Editing a helical minibinder against a bacterial AsmA-like domain

The target, an AsmA-like C-terminal domain-containing protein from bacteria: MGFRILDEKVYLDDLLMTSKFGDISLSGNSSFAGVLDYRASIKLTKEESDRMKGKAGNAAALFTDKDGRVVLDLLVKGQSPKPAVSWDTQMAQARLAGKAQQEIDKAKAEAQAKIDQERKALEEKARKEADEAAKKAAEALKGLFKRK

The starting binder: SIFIQIYPFLTVQNAIVDALEDEADGIVRLLKNGDYSKPTLEAREFVKLFSKTLGRQLTDIVSKNDKKGYMTPELKRIFRIIMRSLNRIVRKLS

Structure prediction before any mutation:
């Protein structure tokens, strides 16, 4: 049996409900007092996932696993009937952090490229000024030696 | 009994439906800094499409389990409430 009762809690190992549009799985426990601690995974078929990615691009991609299926992993915790629902921190944070980091890295690369362009221009100007100063010093030295 | 197996699932299903209304705004806050128009549209479209697909999943699940005799009138009523909430989300985001 997929249910176990221990210490006034009902434990659910894996309740899998399948459909032609995808799967819904649920695991966790609830207390007799109605306190919930569950993890839910809602996973779409590849066909439904492709349709969603076509219309909701970046948003759908954040929830897409390596096999191309859209997955929403949720934590459900707290007192029934209004528990708090949040994304599974391990999986959702990793996907969202990767996307946010990609955008940050792109912005940094663009800014660094502009800084490098400006630095190169300043270095070229400084080099030209140093070369002209060296020429002036060399000419002055030549003049000093001719009068001797 | 089947009631013991289904009761926690129904409670979680209701919480998931309630959270779907908030997912679009959460996604916008995470996707982009400073330009909300495109990420907001994509996030709203995602929640709308996911809600439609979840509704089809639940309809199929209810139908299959009803044919097996696992669906009491009480359970059917609860699933209809969930389906109504999903339809409301889709209309709100349309």
């Amino acid at each position: 049996m997929g249910f176990r009762i221990l210490d006034e809690k009902v434990y659910l190992d894996d309740l899998l409900m399948t459909s032609k549009f995808g799967d819904i799985s649920l695991s966790g426990n609830s207390s007799f007092a109605g306190v919930l601690d569950y993890r839910a995974s809602i996973k779409l078929t590849k066909e439904e996932s492709d349709r969603m990615k076509g219309k909701a691009g970046n948003a759908a991609a954040l929830f897409t696993d390596k096999d191309g299926r859209v997955v929403l992993d949720l934590l459900v915790k707290g007192q029934s009937p209004k528990p708090a629902v949040s994304w599974d921190t391990q999986m959702a944070q990793a996907r969202l952090a990767g996307k946010a980091q990609q955008e940050i890295d792109k912005a940094k690369a663009e800014a660094q490229a502009k800084i490098d362009q400006e630095r190169k221009a300043l270095e070229e100007k400084a080099r030209k000024e140093a070369d002209e100063a060296a020429k002036k010093a060399a000419e002055a030295l030549k003049g000093l030696f001719k009068r001797k | 009994s089947i009631f013991i197996q289904i009761y926690p699932f129904l409670t979680v299903q209701n919480a998931i439906v309630d959270a779907l209304e908030d997912e679009a705004d959460g996604i916008v806050r995470l996707l982009k800094n400073g330009d909300y128009s495109k990420p907001t549209l994509e996030a709203r479209e995602f929640v709308k499409l996911f809600s439609k697909t979840l509704g089809r999943q639940l309809t199929d699940i209810v139908s299959k389990n009803d044919k097996k005799g696992y669906m009491t009138p009480e359970l059917k009523r609860i699933f209809r409430i969930i389906m109504r909430s999903l339809n409301r989300i889709v209309r709100k985001l349309s």

The site was a largely hydrophobic stretch of the target's strands, including Ile24, Tyr38, Ile42 and Leu74. It was bordered by a loop from Ser19 to Gly22 and by helices carrying Glu48, Met52 and Phe63. The binder met it mainly with the first two of its three helices. Each trial made one edit to the best binder so far, called the reference. The structures and binding effects below, however plausible, were computed rather than measured.

Trial 1 changed Gln5 to Tyr in the binder's first helix, where the glutamine only grazed the target's Met1 and Leu15. The variant was a far better predicted binder and became the reference. Tyr5 lay against the target's Glu118, and the binder settled differently, bringing its Ala24 to the target's Leu96 and its Leu31 to the target's Phe63 and Trp87. The ring probably offered more surface to bury, although the gain may have owed as much to the repositioning.

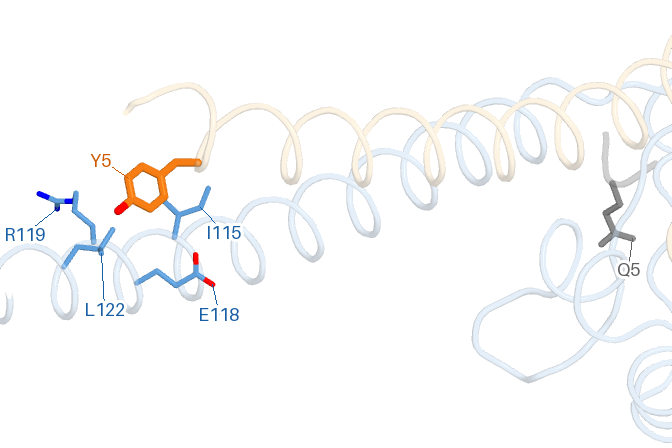
Gln5 to Tyr near the target's Ile115, Glu118, Arg119 and Leu122, with the old binder laid onto the new pose; close-ups show the old side chain gray, the new one orange and target residues blue. Dashes in these pictures mark polar contacts in a single prediction; a bond that most other predictions lack is treated as absent in the text.

Trial 2 changed Met83 to Ile in the third helix, at a position with no lasting target contact. Predicted affinity was much lower. Isoleucine made no steady contact either, but elsewhere the binder lost its hold on the target's Ala59 through Ile27, on Met52 through Thr53, and on the Gly22 backbone through Gln57. The effect was presumably indirect, perhaps because a β-branched side chain disturbed the fit between the binder's helices.

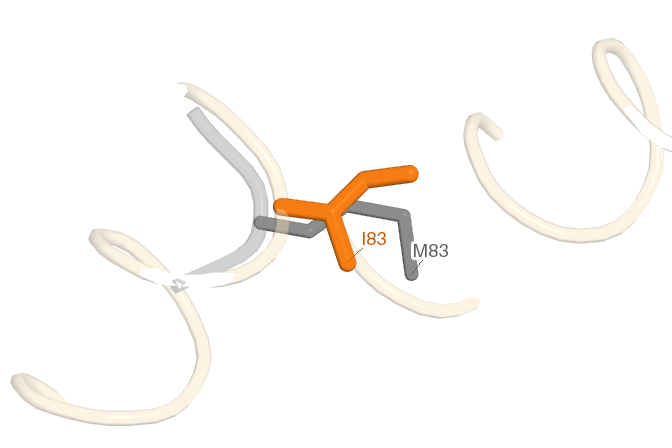
Met83 to Ile, with no target residue close enough to draw.

In trial 3, Phe46 to Leu altered a second-helix residue nestled among the target's Met52, Ala59, Ala60, Phe63 and Val70. The variant was far inferior by the score, and no reliable complex could be modelled. Leucine is hydrophobic too, but it probably could not fill the space occupied by the ring.

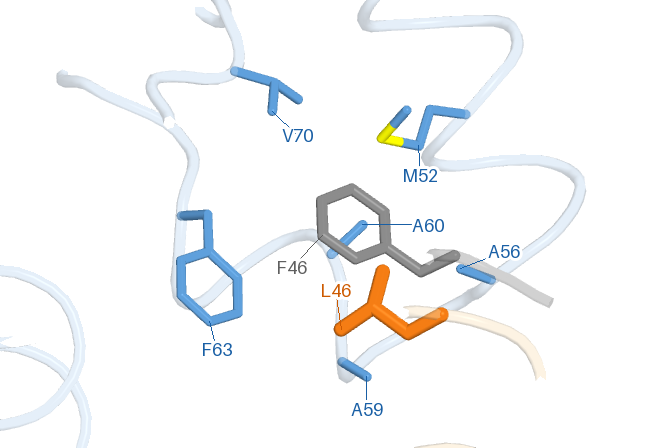
Phe46 to Leu beside the target's Met52, Ala59, Ala60, Phe63 and Val70.

Trial 4 changed Glu42 to Thr, one turn earlier in that helix. The glutamate touched the target's Ala56 and Asn58, and formed hydrogen bonds with Asn58 and the backbone of Gly57 and Asn58. This gave a much poorer predicted binder, whose placement was uncertain. Short, uncharged threonine was probably a poor substitute for a carboxylate reaching toward backbone amides.

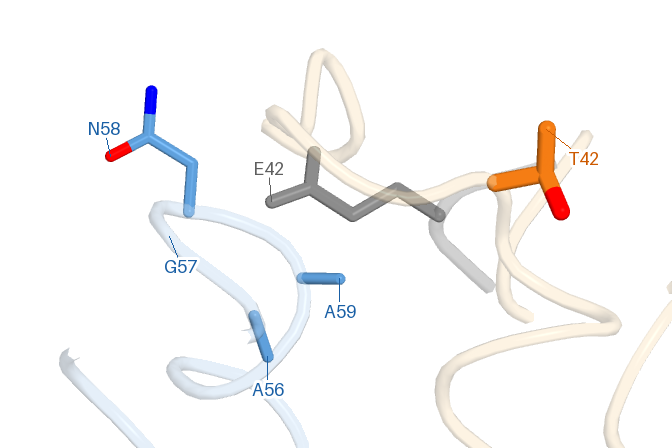
Glu42 to Thr beside the target's Ala56, Gly57, Asn58 and Ala59.

Trial 5 changed Ile82 to Trp, replacing a third-helix contact with the target's Val76. Predicted affinity was about the same, and the reference was kept. Tryptophan found no steady partner. The binder moved so that its Ile4 and Tyr5 met the target's Phe3, and Tyr5 also met Leu15, while its Ala24, Ile27 and Leu31 lost contacts. These gains and losses may have cancelled.

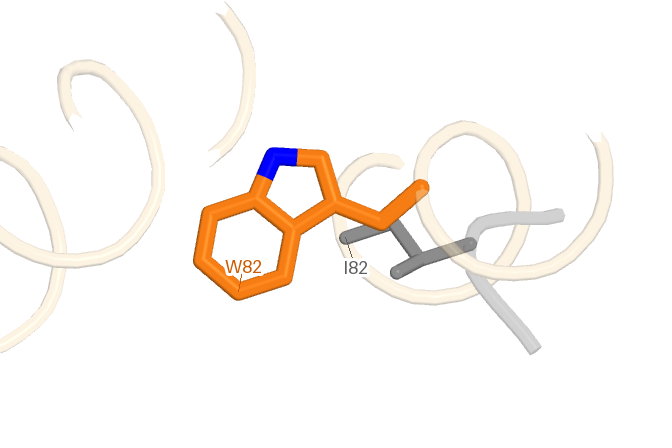
Ile82 to Trp, with the old binder laid onto the new pose and no target residue close enough to draw.

In trial 6, Ser85 to Ile enlarged a third-helix residue that rested against the target's Val85. The score rated the variant far inferior, and it had no dependable binding arrangement. A hydrophobic neighbor might seem to invite isoleucine, but there may have been room only for a small side chain.

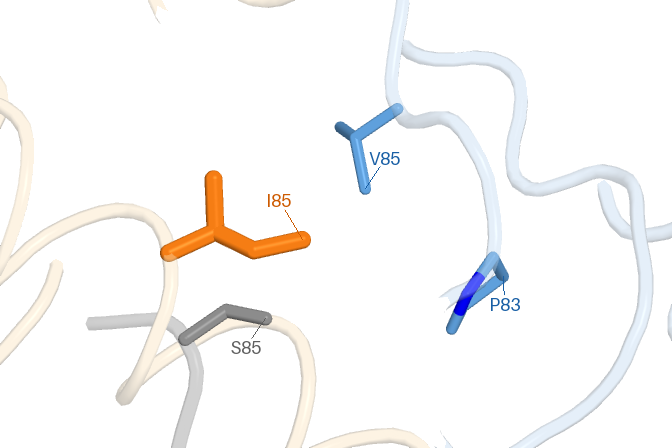
Ser85 to Ile beside the target's Pro83 and Val85.

Trial 7 changed Asp60 to Gln in the second helix. The aspartate lay against Ser19 in the target's loop and was hydrogen bonded to the Lys20 backbone. Predicted affinity was far lower, and the variant could not be placed with confidence. Glutamine is longer and neutral, so the loop may have required aspartate's short reach, its charge, or both.

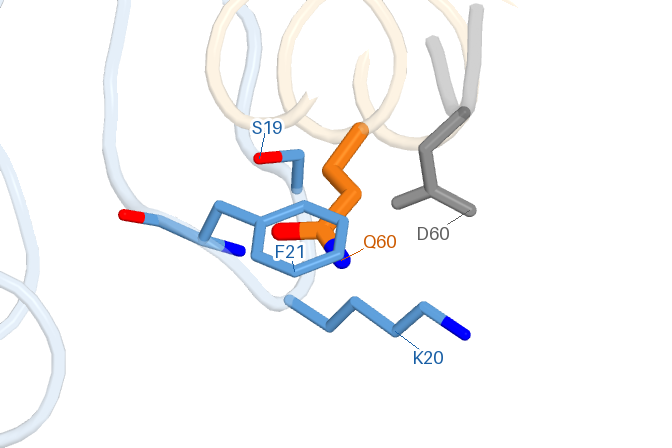
Asp60 to Gln beside the target's Ser19, Lys20 and Phe21, with the variant laid onto the earlier pose.

Trial 8 changed Leu49 to Arg, where the second helix leaned on the target's Met52 and Lys55. The result was a far poorer predicted binder, with no trustworthy model of the complex. Arginine would have put a positive charge near the target's Arg51 and Lys55, making repulsion a likely cause.

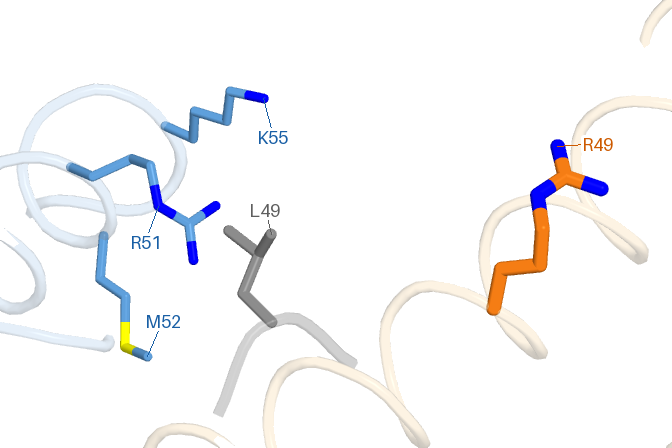
Leu49 to Arg beside the target's Arg51, Met52 and Lys55, with the variant laid onto the earlier pose.

In trial 9, Leu54 to Arg replaced a second-helix side chain touching the target's Ile42 and Leu74. By the score, this variant was greatly inferior, and its position on the target was unresolved. Burying a charge against these hydrophobic strand residues would probably cost hydration with little in return.

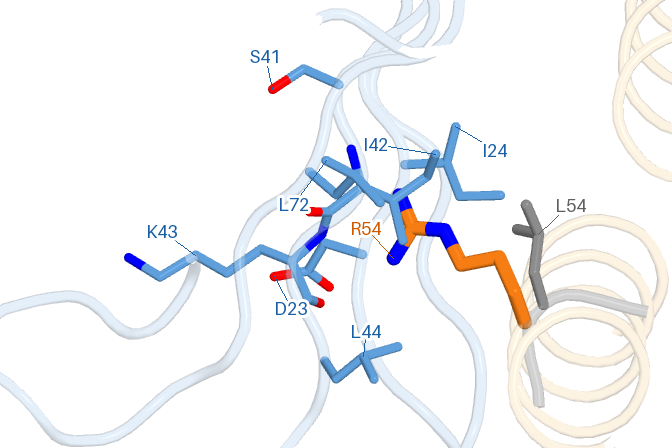
Leu54 to Arg near target residues including Ile24, Ile42, Leu44 and Leu72, with the variant laid onto the earlier pose.

Trial 10 changed Pro8 to Ile in the first helix. The proline had touched the target's Tyr38 in the starting design but had no steady partner in the reference. The variant was far superior by the score and became the new reference, with Tyr5 retained. Ile8 reached the target's Tyr38, and the binder resettled with Ile4 against the target's Phe3 and Tyr5 against Gly2, hydrogen bonded to the Phe3 backbone. The binder's Ala24, Ile27 and Leu31 gave up contacts. A similar exchange had brought no benefit in trial 5, which suggests that isoleucine itself helped, by adding hydrophobic contact or by restoring the helical backbone NH that proline lacks.

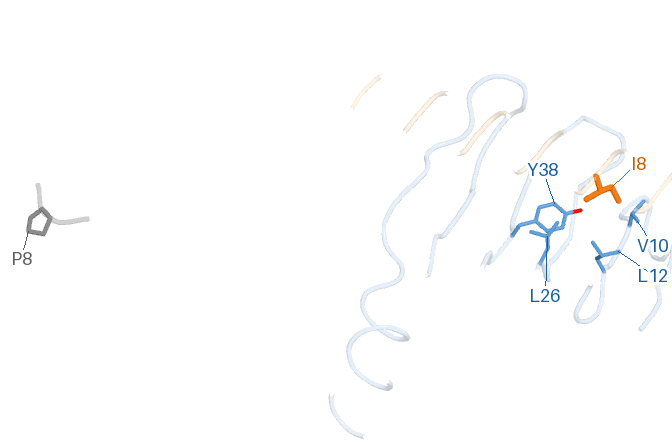
Pro8 to Ile near the target's Val10, Leu12, Leu26 and Tyr38, with the old binder laid onto the new pose.

Trial 11 changed Phe46 to Trp. In this reference, the phenylalanine touched the target's Met52, Ala59, Ala60, Phe63 and Leu72. The two designs were comparable predicted binders, so phenylalanine stayed. Tryptophan kept those partners and added the target's Ala56, while the binder's Gln13 reached the target's Ile24. The pocket apparently accepted a larger ring without rewarding it.

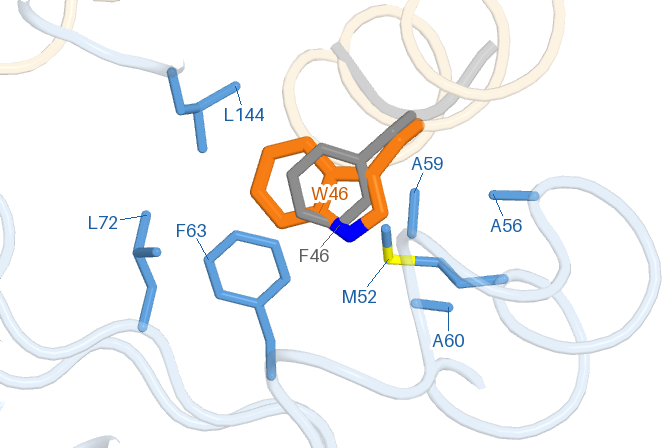
Phe46 to Trp among target residues including Met52, Ala56, Ala59, Ala60, Phe63 and Leu72.

In trial 12, Gln57 to Thr shortened a second-helix residue that touched the target's Phe21 and Ile24 and formed hydrogen bonds with the backbone of Gly22 and Lys43. Predicted affinity was much lower. Threonine kept only the Ile24 contact, and the binder slid, losing the hold of Ile4 and Tyr5 on the target's first strand despite new contacts from Glu42, Phe46 and Phe50. Glutamine's long side chain and amide probably bridged backbone segments that threonine could not span.

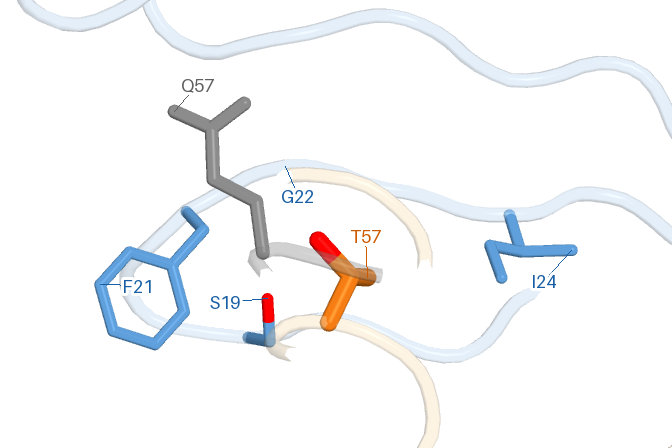
Gln57 to Thr near the target's Ser19, Phe21, Gly22 and Ile24, with the old binder laid onto the new pose.

Trial 13 changed Glu42 to Gln, at a point when the glutamate's only steady partner was the target's Ala56. The variant proved a much poorer predicted binder. Glutamine kept that contact and added a hydrogen bond to the target's Asn58 backbone, but the binder moved, regaining its Ala24 and Leu31 contacts while Ile4 and Tyr5 lost theirs on the first strand. Both replacements at position 42 removed a negative charge, which may have mattered, although the local contacts did not explain this loss.

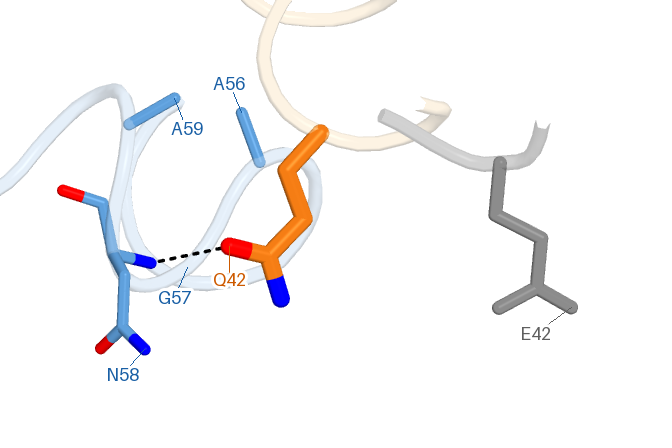
Glu42 to Gln near the target's Ala56, Gly57, Asn58 and Ala59, with the old binder laid onto the new pose.

Trial 14 applied Leu49 to Arg to the reference containing Ile8, where the leucine still touched the target's Met52 and Lys55. Predicted affinity was far lower, and again no convincing complex emerged. Agreement across two backgrounds supported the idea that this positively charged patch disfavored arginine.

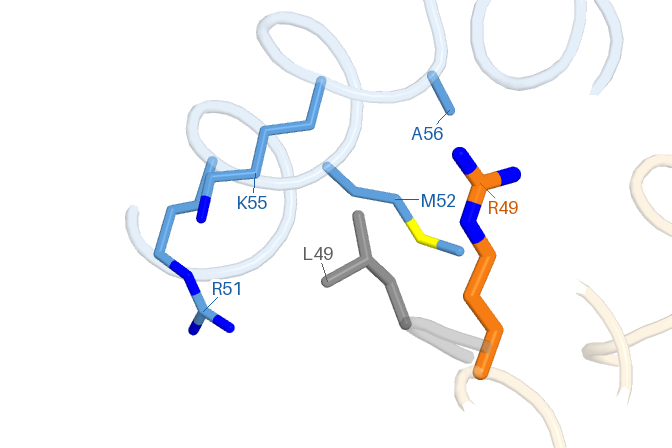
Leu49 to Arg beside the target's Arg51, Met52, Lys55 and Ala56, with the variant laid onto the earlier pose.

In trial 15, Ile4 to Phe altered the first-helix residue lying against the target's Phe3. The variant was roughly level by the score and was not adopted. Its ring touched the target's Val10 instead, apparently trading one hydrophobic contact for another of similar worth.

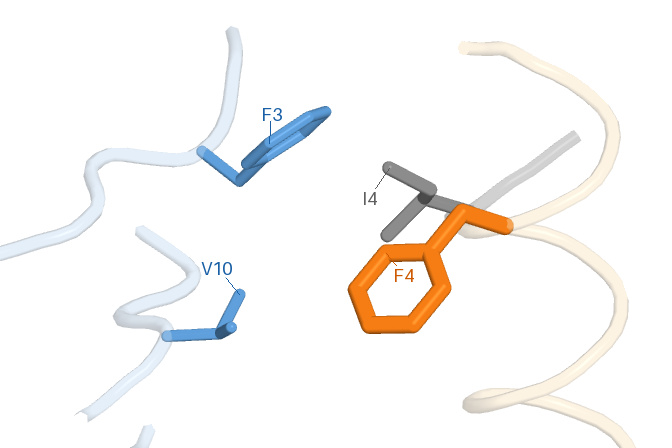
Ile4 to Phe beside the target's Phe3 and Val10.

Trial 16 changed Phe50 to Ile in the second helix, where the ring sat among the target's Ile42, Met52 and Leu72. The edit made a far poorer predicted binder. Isoleucine kept Met52 and Leu72 and reached the target's Leu44 and Trp87, but lost Ile42. The binder also moved, parting its Ile4 and Tyr5 from the target's first strand. The ring's bulk had probably helped seat the helix, and new neighbors did not compensate.

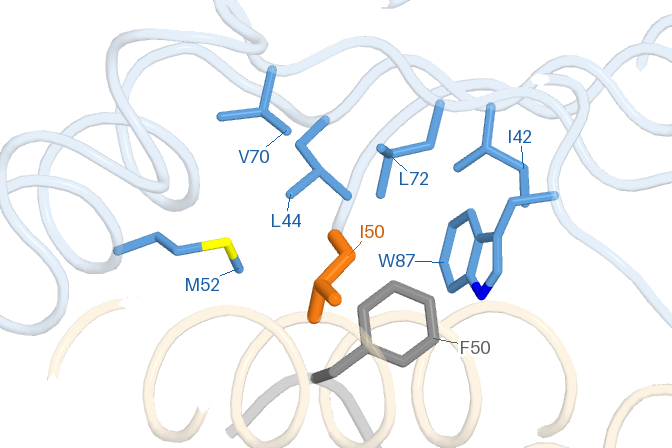
Phe50 to Ile among the target's Ile42, Leu44, Met52, Val70, Leu72 and Trp87.

Trial 17 changed Phe46 to Ile in the pocket lined by the target's Met52, Ala59, Ala60, Phe63 and Leu72. The variant was much inferior by the score. Isoleucine touched only Ala59, and the displaced binder lost Tyr5's contacts with the target's Gly2 and Phe3, though its Gln57 and Ile61 found new partners. Taken with leucine and tryptophan, this suggested that the pocket needed a large aromatic side chain.

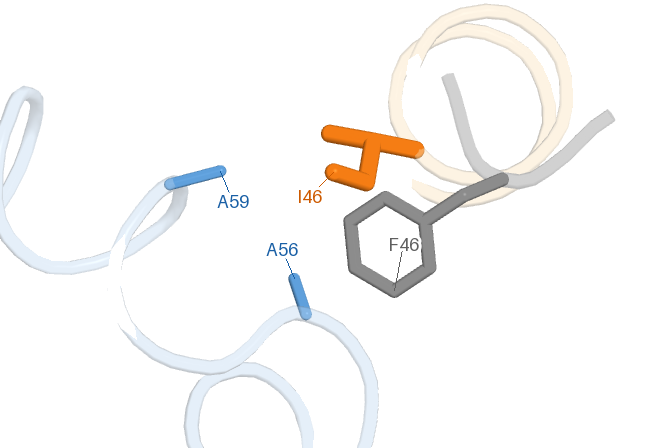
Phe46 to Ile near the target's Ala56 and Ala59, with the old binder laid onto the new pose.

In trial 18, Leu49 to Tyr placed a ring at the position touching the target's Met52 and Lys55. Predicted affinity was essentially unchanged, and leucine was retained. Tyrosine kept both contacts, and the binder's Gln13 reached the target's Ile24. Since this bulky residue was tolerated, arginine's charge was a likelier problem than its size.

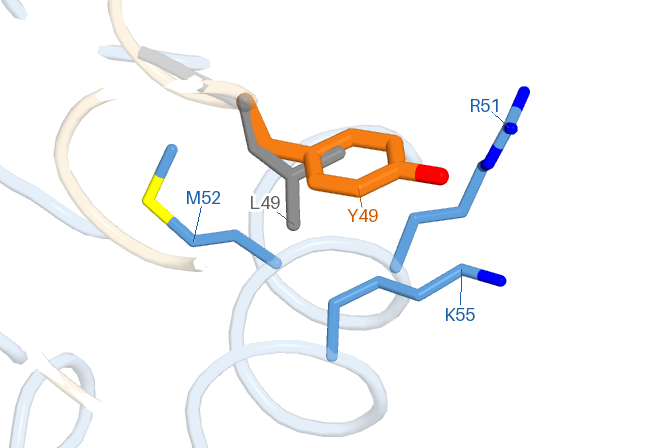
Leu49 to Tyr beside the target's Arg51, Met52 and Lys55.

The best design overall came from trial 10 and carried Gln5 to Tyr and Pro8 to Ile. It was a far better predicted binder than the start, with a confidently modelled interface.

Its sequence: SIFIYIYIFLTVQNAIVDALEDEADGIVRLLKNGDYSKPTLEAREFVKLFSKTLGRQLTDIVSKNDKKGYMTPELKRIFRIIMRSLNRIVRKLS

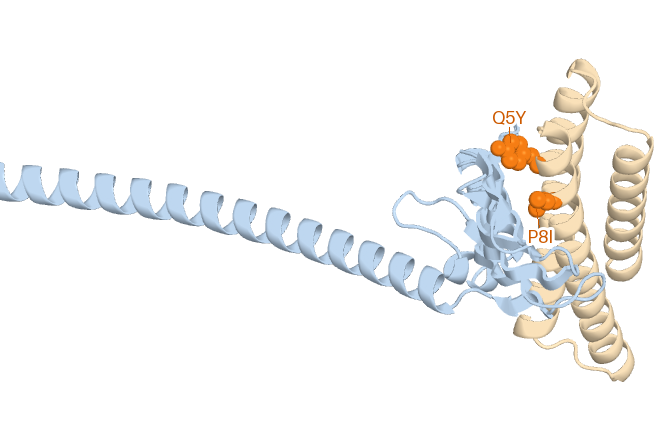
The whole final complex, with the target pale blue, the binder pale orange and the side chains that differ from the start as orange spheres.

For this target, the predictions favored a first helix with hydrophobic side chains along the strands. The binder's Tyr5 ended up against the target's Gly2, Phe3, Leu12 and Leu15, Ile8 met the target's Tyr38, and position 4 accepted Ile or Phe. The binder's Phe9, Val12 and Ile16 continued this surface but were not tested.

In the second helix, the predictions favored large aromatic residues facing the target's Met52 and Leu72, with Phe or Trp at position 46 and Phe at 50. They also favored Leu or Tyr at 49, Leu at 54, Glu at 42, and Gln57 and Asp60 for hydrogen bonds to the target's backbone. They argued against smaller aliphatic residues at 46 and 50, arginine at 49 or 54, and even modest polar substitutions at 42, 57 or 60. The third helix made little direct contact, yet isoleucine at 83 or 85 was predicted to weaken binding greatly.